Editing a nanobody against a putative ester cyclase

Let's begin with the surface the nanobody covered: a helix bearing a glutamate among mostly nonpolar side chains, some neighbouring strands, and loops on either side. It belonged to a putative ester cyclase from Micrococcales.

Here is the target: MPEPDTPTPVDRELIEQRYRRYLDRCNAHRFDDLAAFVADDVEVNGVPTGRRQYGRGLAEVTDAFPDFHWELRHLIVEGDWMSAHLEDTGTARDGRAIVLQEFALYRLTAGRLTAGRIAAVWGDLDRWRLEAAPPTTR

And here is the starting nanobody: QLQLVESGGGLVQAGGSMRLSCAASGSLYGYPVGWHRQAPGKQRELVAAIQGDKTKYDDSVKGRFTISRDNTKNTVYLQMNSLKVEDTAVYYCARPSFFSPLLIYWGQGTQVTVSS

Predicted structure:
């Protein structure tokens, strides 16, 4: 008989440590080496996206803002879910300092939580409003 | 650096139809993509957007315009039917980033002119 999964009071410290290592990788701006942290078939905002495209999406941000930095402020973990509050900083092309509060919800792959990878992420749904924002005019 | 190239614009009579294409130099899979337009003297406005199977339309074009995508060609389409003179504008394709609301890639635009 296969061993049942262990009781899942999540070892929050181990999940946080793994997430901080993921953020260290992101803050090193190295997105071609995310297999330890992100599932191959990862979803973004409910859309099947894949790890390669996920990594390209992160690289686009750091290409546009070469000093971009994700700083973890709060992390809430419950079972296979985690929610992060991040403070994102960078420098716009016009020299303005950028500070953005980011909120992300993650689902981790099933199984042992220390081996779990990001299976899905949901961010700010205001991306549609940003797409709909009127263009800047002179 | 992603490039977006719009095509398919031109002159069309009122009541006519036209299909715009937005070809991307990289994959659009999973990304939101929008069509915007800017008429002379007006601000650029969102016309239609698509992400996955979800679509969104401005009220002024509902029932007349259809956004669609072909992931194998990295192309998004805007089918415009029952065109009106007020649809005259430069139409722009846009693809925002997954991970920063501050980053949006824009095409150069294609002119659509609807004559009566």
């Amino acid at each position: 008989m296969p061993e049942p999964d262990t009781p899942t009071p999540v070892d929050r410290e181990l999940i946080e440590q793994r997430y901080r290592r993921y953020l260290d990788r992101c803050n090193a701006h190295r997105f071609d080496d995310l297999a330890a942290f992100v599932a191959d078939d990862v979803e973004v905002n409910g859309v099947p996206t894949g790890r390669r495209q996920y990594g390209r999406g992160l690289a686009e941000v750091t290409d546009a803002f070469p000093d971009f930095h994700w700083e973890l402020r709060h992390l809430i973990v419950e079972g296979d879910w985690m929610s992060a509050h991040l403070e994102d900083t960078g420098t716009a092309r016009d020299g303005r300092a950028i500070v953005l509060q980011e909120f992300a919800l993650y689902r981790l792959t099933a199984g042992r939580l220390t081996a779990g990878r990001i299976a899905a992420v949901w961010g700010d749904l205001d991306r549609w409003r940003l797409e709909a924002a009127p263009p800047t005019t002179r | 650096q992603l490039q977006l190239v719009e095509s398919g614009g031109g002159l069309v009579q009122a009541g006519g139809s036209m299909r715009l294409s937005c070809a991307a130099s990289g994959s659009l899979y999973g990304y939101p993509v929008g069509w915007h337009r800017q008429a002379p003297g007006k601000q650029r406005e969102l016309v239609a957007a698509i992400q996955g199977d979800k679509t969104k339309y401005d009220d002024s074009v509902k029932g007349r315009f259809t956004i669609s995508r072909d992931n194998t060609k990295n192309t998004v389409y805007l089918q415009m039917n029952s065109l009106k003179v007020e649809d005259t504008a430069v139409y722009y394709c846009a693809r925002p980033s997954f991970f920063s609301p501050l980053l949006i890639y824009w095409g150069q635009g294609t002119q659509v002119t609807v004559s009566s």

Every structure and outcome I'll describe was computed, not measured. Numbering runs sequentially along each chain, with no antibody scheme. At the outset, the binder's CDR3 lay against that helix, with Arg95 forming a salt bridge to target Glu60 and Phe99 resting on target Tyr54, Gly57 and Leu58. A script made each design from the best one so far, which I'll call the parent sequence.

1. The edit S97H replaced a CDR3 serine that grazed target Gly57, Glu60, Val61 and Arg127. With S97H, the predicted affinity for the target fell, and the parent sequence stood. No reliable pose emerged, so I can only suspect that the ring was too bulky beside the helix.

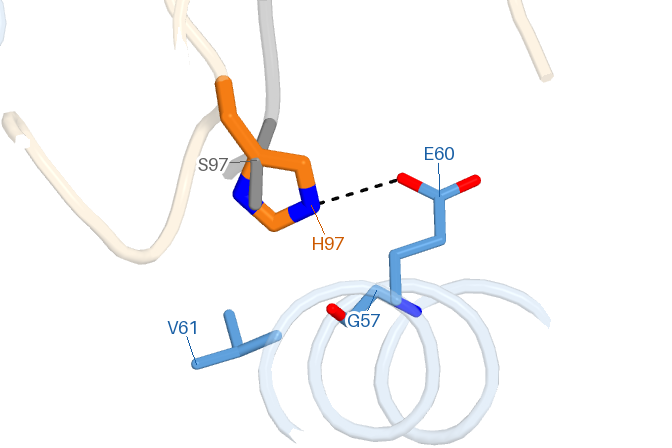
S97H beside target Gly57, Glu60 and Val61, with the old side chain gray, the new one orange and the target's residues blue. Throughout, dashed lines are the polar contacts of just the one model drawn; a bond that most other predictions lack is treated as absent in the text.

2. L103I changed a CDR3 leucine that lay against target Glu60 and Ala64. After this edit, the computed affinity was higher, and it was carried forward. Ile103 met target Val61, Ala64 and Phe65, and binder Leu102 also reached that phenylalanine. Branching closer to the backbone probably suited this nonpolar patch.

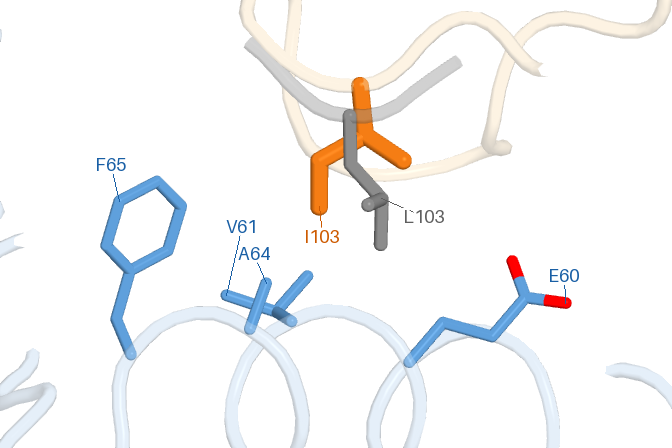
L103I with target Glu60, Val61, Ala64 and Phe65.

3. G52P in CDR2 came with S97R. The glycine had brushed target Val47, and the serine target Glu60. I'd call the pair a heavy loser for predicted binding, and it was dropped. There was no trustworthy pose to inspect. Proline may have strained its loop, or arginine crowded the helix.

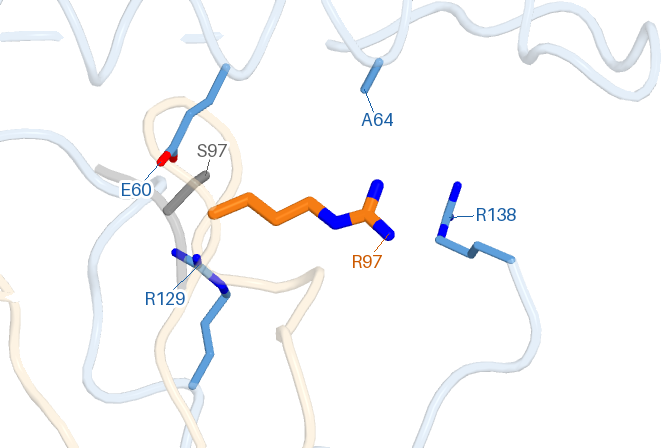
S97R laid onto the earlier design's pose, near target Glu60, Ala64, Arg129 and Arg138.

4. S97G removed the side chain of that same serine, which skimmed target Glu60. The variant behaved as a compromised binder in the prediction, so serine stayed. Gly97 made no lasting contact, the nanobody shifted, and its Tyr29 lost a backbone hydrogen bond to target Gln53. Perhaps serine offered small size without glycine's flexibility.

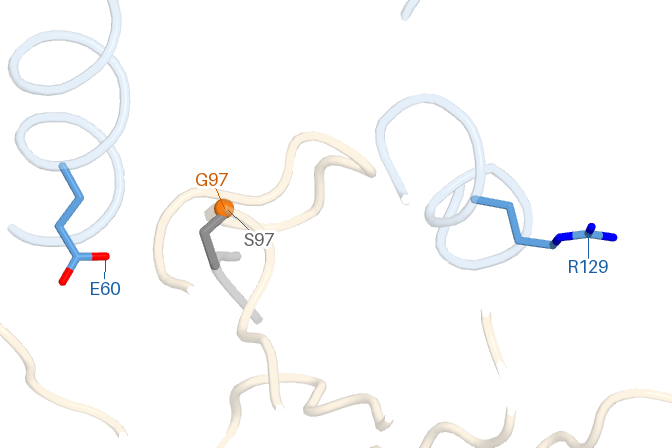
S97G near target Glu60 and Arg129.

5. This design combined K54R in CDR2 with F98L in CDR3. Lys54 had no consistent partner, while Phe98 leaned on target Val44 and Thr49. Once both edits were in, the binder was predicted to bind more tightly, and both were kept. Arg54 remained unengaged and Leu98 made only glancing contacts, but binder Phe99 gained target Val44, and binder Tyr29 hydrogen-bonded to the backbone of target Pro48. The smaller leucine may have let its neighbours settle, though neither edit was tested alone.

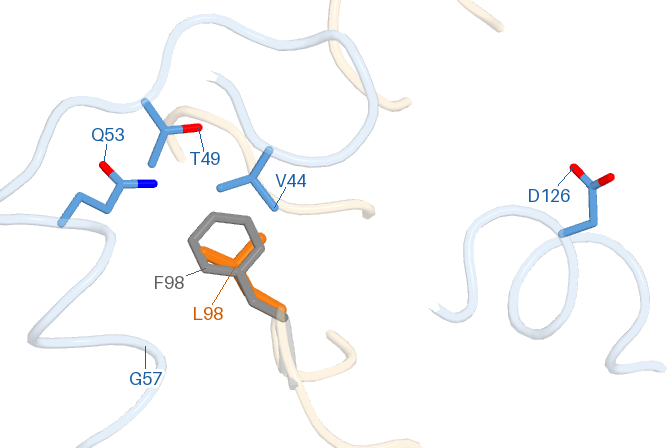
F98L among target Val44, Thr49, Gln53, Gly57 and Asp126.

6. T55Y, R95Y and Y105H arrived together. Thr55 in CDR2 had no stable contact; in CDR3, Arg95 held the salt bridge to target Glu60, which Tyr105 just reached. In the modelling, the trio appeared to compromise binding and was set aside. Tyr55 made a backbone hydrogen bond with target Glu131, and His105 hydrogen-bonded to target Glu60, but the pose moved and the salt bridge vanished. Losing that charge pair was a plausible cost, though not an isolated one.

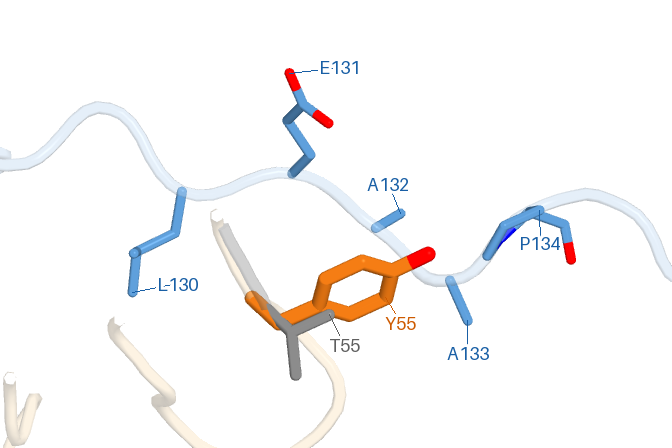
T55Y, with the old binder laid onto the new pose, beside target Leu130 through Pro134.

7. Y29S shortened a CDR1 tyrosine that rested on target Pro48, hydrogen-bonded to its backbone, and used its own backbone to bond with target Gln53. With Y29S, the expected affinity stayed about where it was, as did the parent sequence. Ser29 kept only the bond to target Gln53, suggesting that the ring's contacts added little.

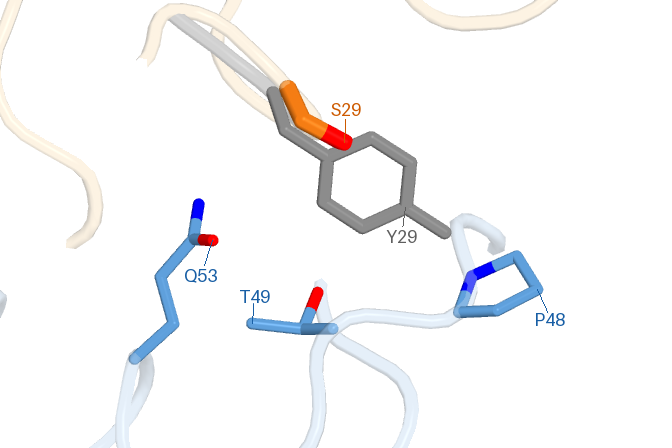
Y29S with target Pro48, Thr49 and Gln53.

8. Y29F altered the same tyrosine, alongside S100G at a CDR3 serine touching target Val61. After these edits, the modelled affinity was much the same, and neither was retained. Phe29 merely grazed target Gln53, and Gly100 had no steady partner. In the shifted pose, a salt bridge from binder Lys56 to target Asp126 may have compensated.

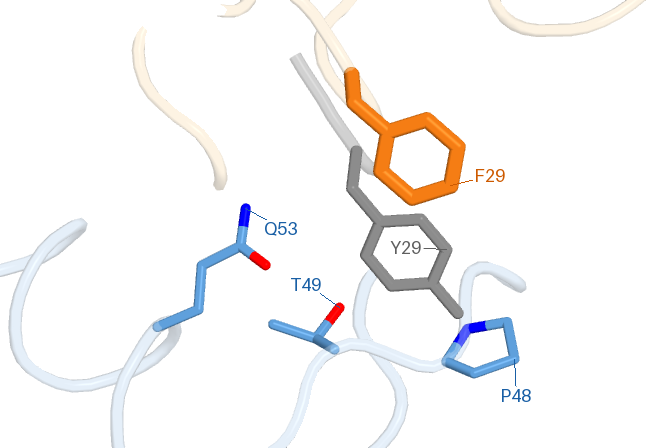
Y29F with target Pro48, Thr49 and Gln53.

9. R54F and L98T replaced the binder's unengaged arginine and the leucine that lightly met target Val44, Asn45, Thr49 and Gln53. I'd call this design a loser for predicted binding, and it went no further. Phe54 found target Trp128 and Thr98 made only faint contacts, while the nanobody moved and lost hydrogen bonds from its Tyr29 and Tyr31. The new aromatic contact apparently did not repay the rearrangement.

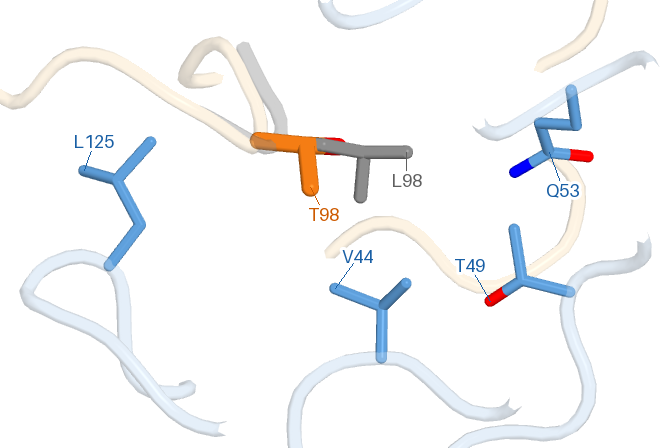
L98T among target Val44, Thr49, Gln53 and Leu125.

10. S97G, F99L and I104L all fell in CDR3. Ser97 had brushed target Glu60 and Ile104 target Glu131, while Phe99 nestled among target Val44, Tyr54, Gly57 and Leu58. The variant was computed to bind about as well as the parent sequence, which stayed. Leu99 contacted target Val44, Tyr54 and Val121. Leu104 settled on target Glu60 and Val61 as binder Ile103 left the helix, so one grip may have replaced another.

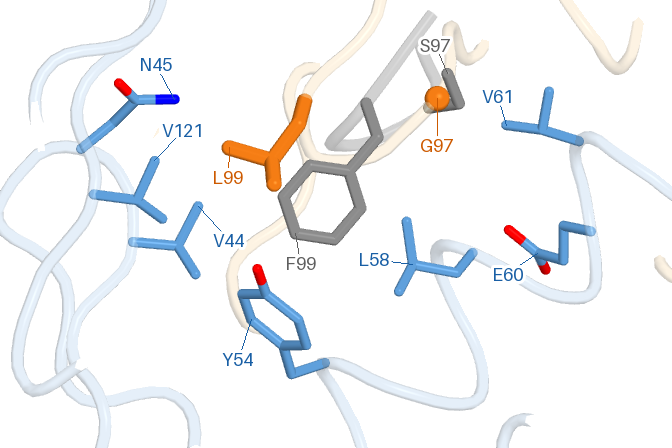
F99L and S97G with target Val44, Tyr54, Leu58, Glu60 and Val121.

11. P101N exchanged a CDR3 proline that sat against target Leu100 and Arg127. Once it was made, the binder was predicted to hold the target more tightly, and this became the parent sequence. Asn101 lay against target Arg127 and Leu130. The pose shifted, giving binder Leu98 a backbone hydrogen bond to target Asn45 and bringing binder Lys56 onto target Trp128. Releasing proline's backbone constraint probably let the loop reseat.

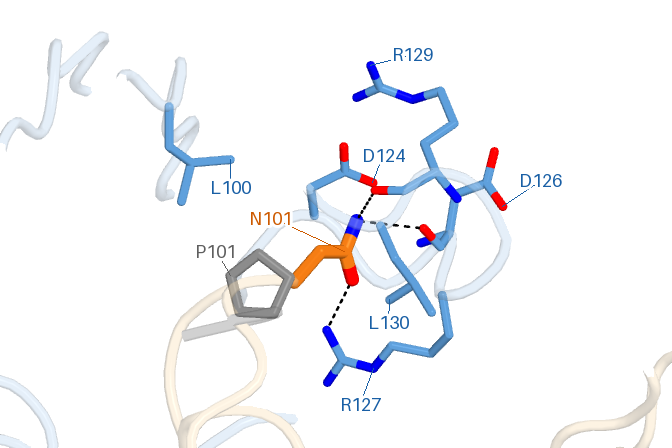
P101N with target Leu100, Asp124, Arg127 and Leu130.

12. F99L was paired with S100P. Binder Phe99 now touched target Val44, Tyr54, Gly57, Leu58 and Val121, and binder Ser100 touched target Glu102. By the calculation, the pair appeared to weaken binding and was discarded. Pro100 reached target Val61, Phe68, Leu100 and Glu102, but Leu99 gave up target Gly57 and Leu58, and binder Leu98 lost its bond to target Asn45. The added packing may have come at the expense of loop shape.

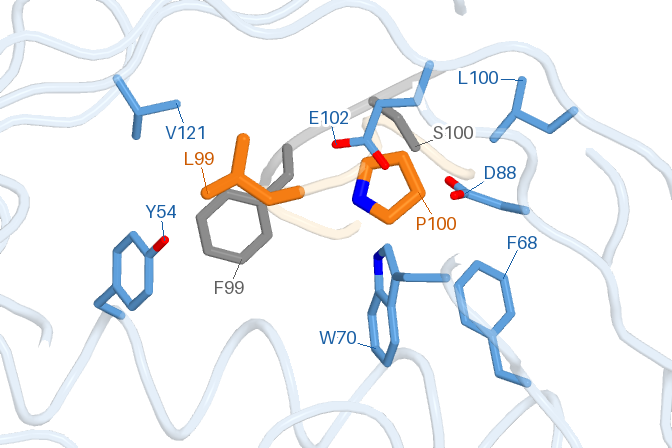
F99L and S100P with target Tyr54, Phe68, Leu100, Glu102 and Val121.

13. S100P alone replaced the serine beside target Glu102. With this edit, the predicted affinity dropped, and serine remained. Pro100 pressed against target Val61, Phe68 and Glu102, yet binder Leu98 again lost its bond to target Asn45, along with its contact with target Gly57. Proline was therefore enough to do harm, probably by bending the neighbouring backbone away.

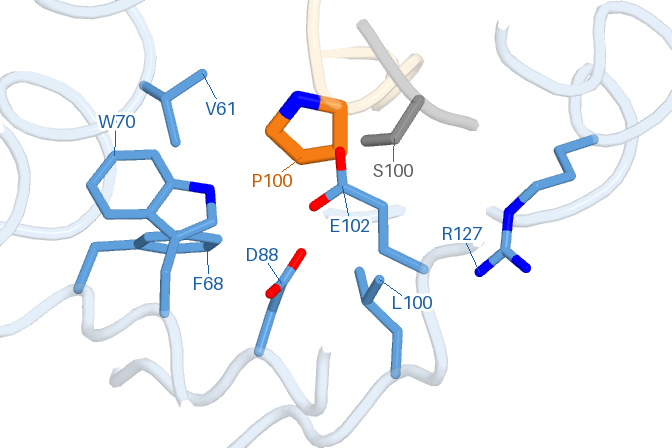
S100P with target Val61, Phe68, Leu100 and Glu102.

14. P32L in CDR1 joined F99L and S100P. Pro32 had no persistent contact, Phe99 occupied its nonpolar patch, and Ser100 adjoined target Glu102. After these edits, the computed affinity was lower, and none was kept. Leu32 reached target Trp128, but Leu99 held only target Val44 and Val121, and the bond to target Asn45 disappeared again. Pro100 was a likely culprit, given its effect alone.

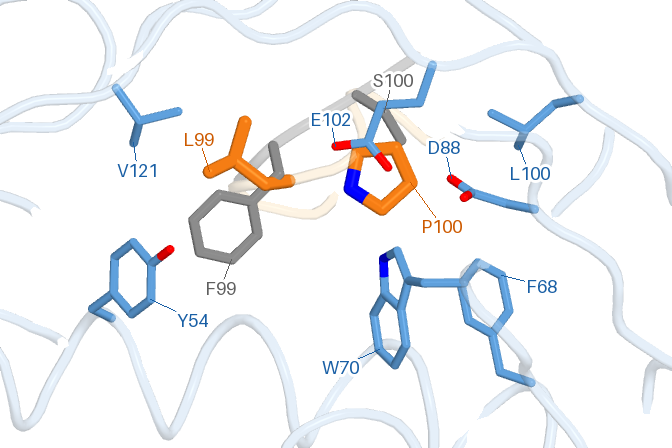
F99L and S100P amid target Tyr54, Phe68, Leu100, Glu102 and Val121.

15. P32L came with Q51L and S100N. Pro32 was unengaged, Gln51 in CDR2 skimmed target Asn45 and Leu125, and Ser100 rested on target Glu102. I'd call this combination a winner for predicted binding, and all three were kept. Leu32 met target Leu125, Leu51 met target Val47, and Asn100 hydrogen-bonded to target Glu102. Binder Arg54 also bonded to the backbone of target Asn45. Each new side chain seemed chemically matched to its partner, but I can't credit any one separately.

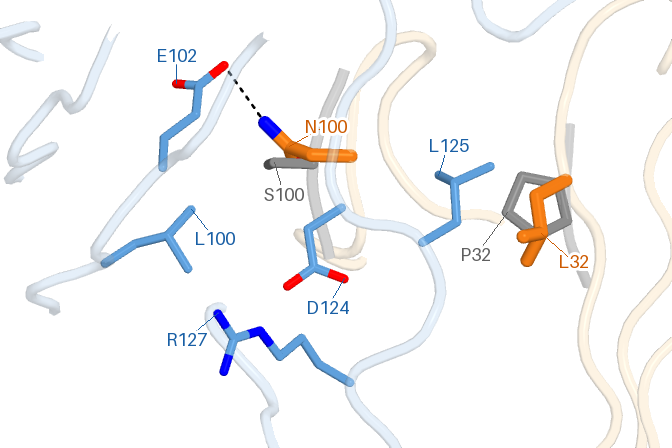
S100N and P32L with target Leu100, Glu102, Asp124, Leu125 and Arg127.

That design was the best overall, predicted to bind far better than the start. It carried P32L, Q51L, K54R, F98L, S100N, P101N and L103I.

Here is its sequence: QLQLVESGGGLVQAGGSMRLSCAASGSLYGYLVGWHRQAPGKQRELVAAILGDRTKYDDSVKGRFTISRDNTKNTVYLQMNSLKVEDTAVYYCARPSLFNNLIIYWGQGTQVTVSS

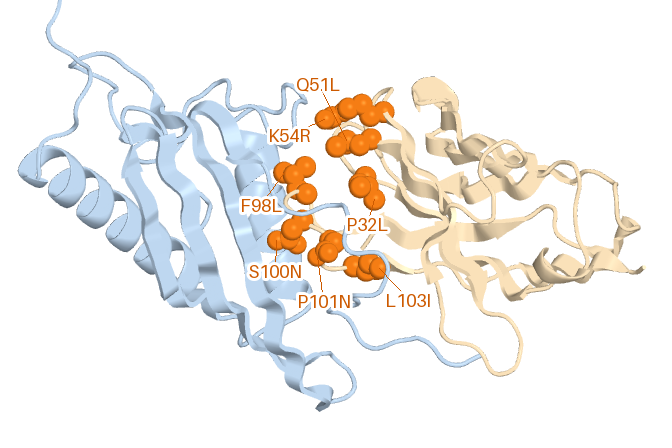
The whole final complex, with the target pale blue, the binder pale orange and the side chains that differ from the start as orange spheres.

So what did this target want? The predictions favored an interface carried by CDR3, with nonpolar side chains at binder positions 98 and 99 around target Val44 and the helix, and at 102 against target Phe65, Phe68 and Ile98. Isoleucine helped at binder position 103, although Ile104 held the helix in the end. They favored keeping the positive Arg95 opposite target Glu60, with polar asparagines at binder positions 100 and 101 hydrogen-bonding to target Glu102 and, backbone to backbone, Asp124. Around that core, the favored design set Leu32 and Leu51 on nonpolar loop residues and Lys56 against target Asp126, while binder position 29 tolerated change.

The predictions argued against proline at binder positions 100 and 101, against trading Ser97 for something bulky or for glycine on its own, and, less certainly, against giving up Arg95. Above all, they favored new contacts that left the existing backbone hydrogen bonds in place.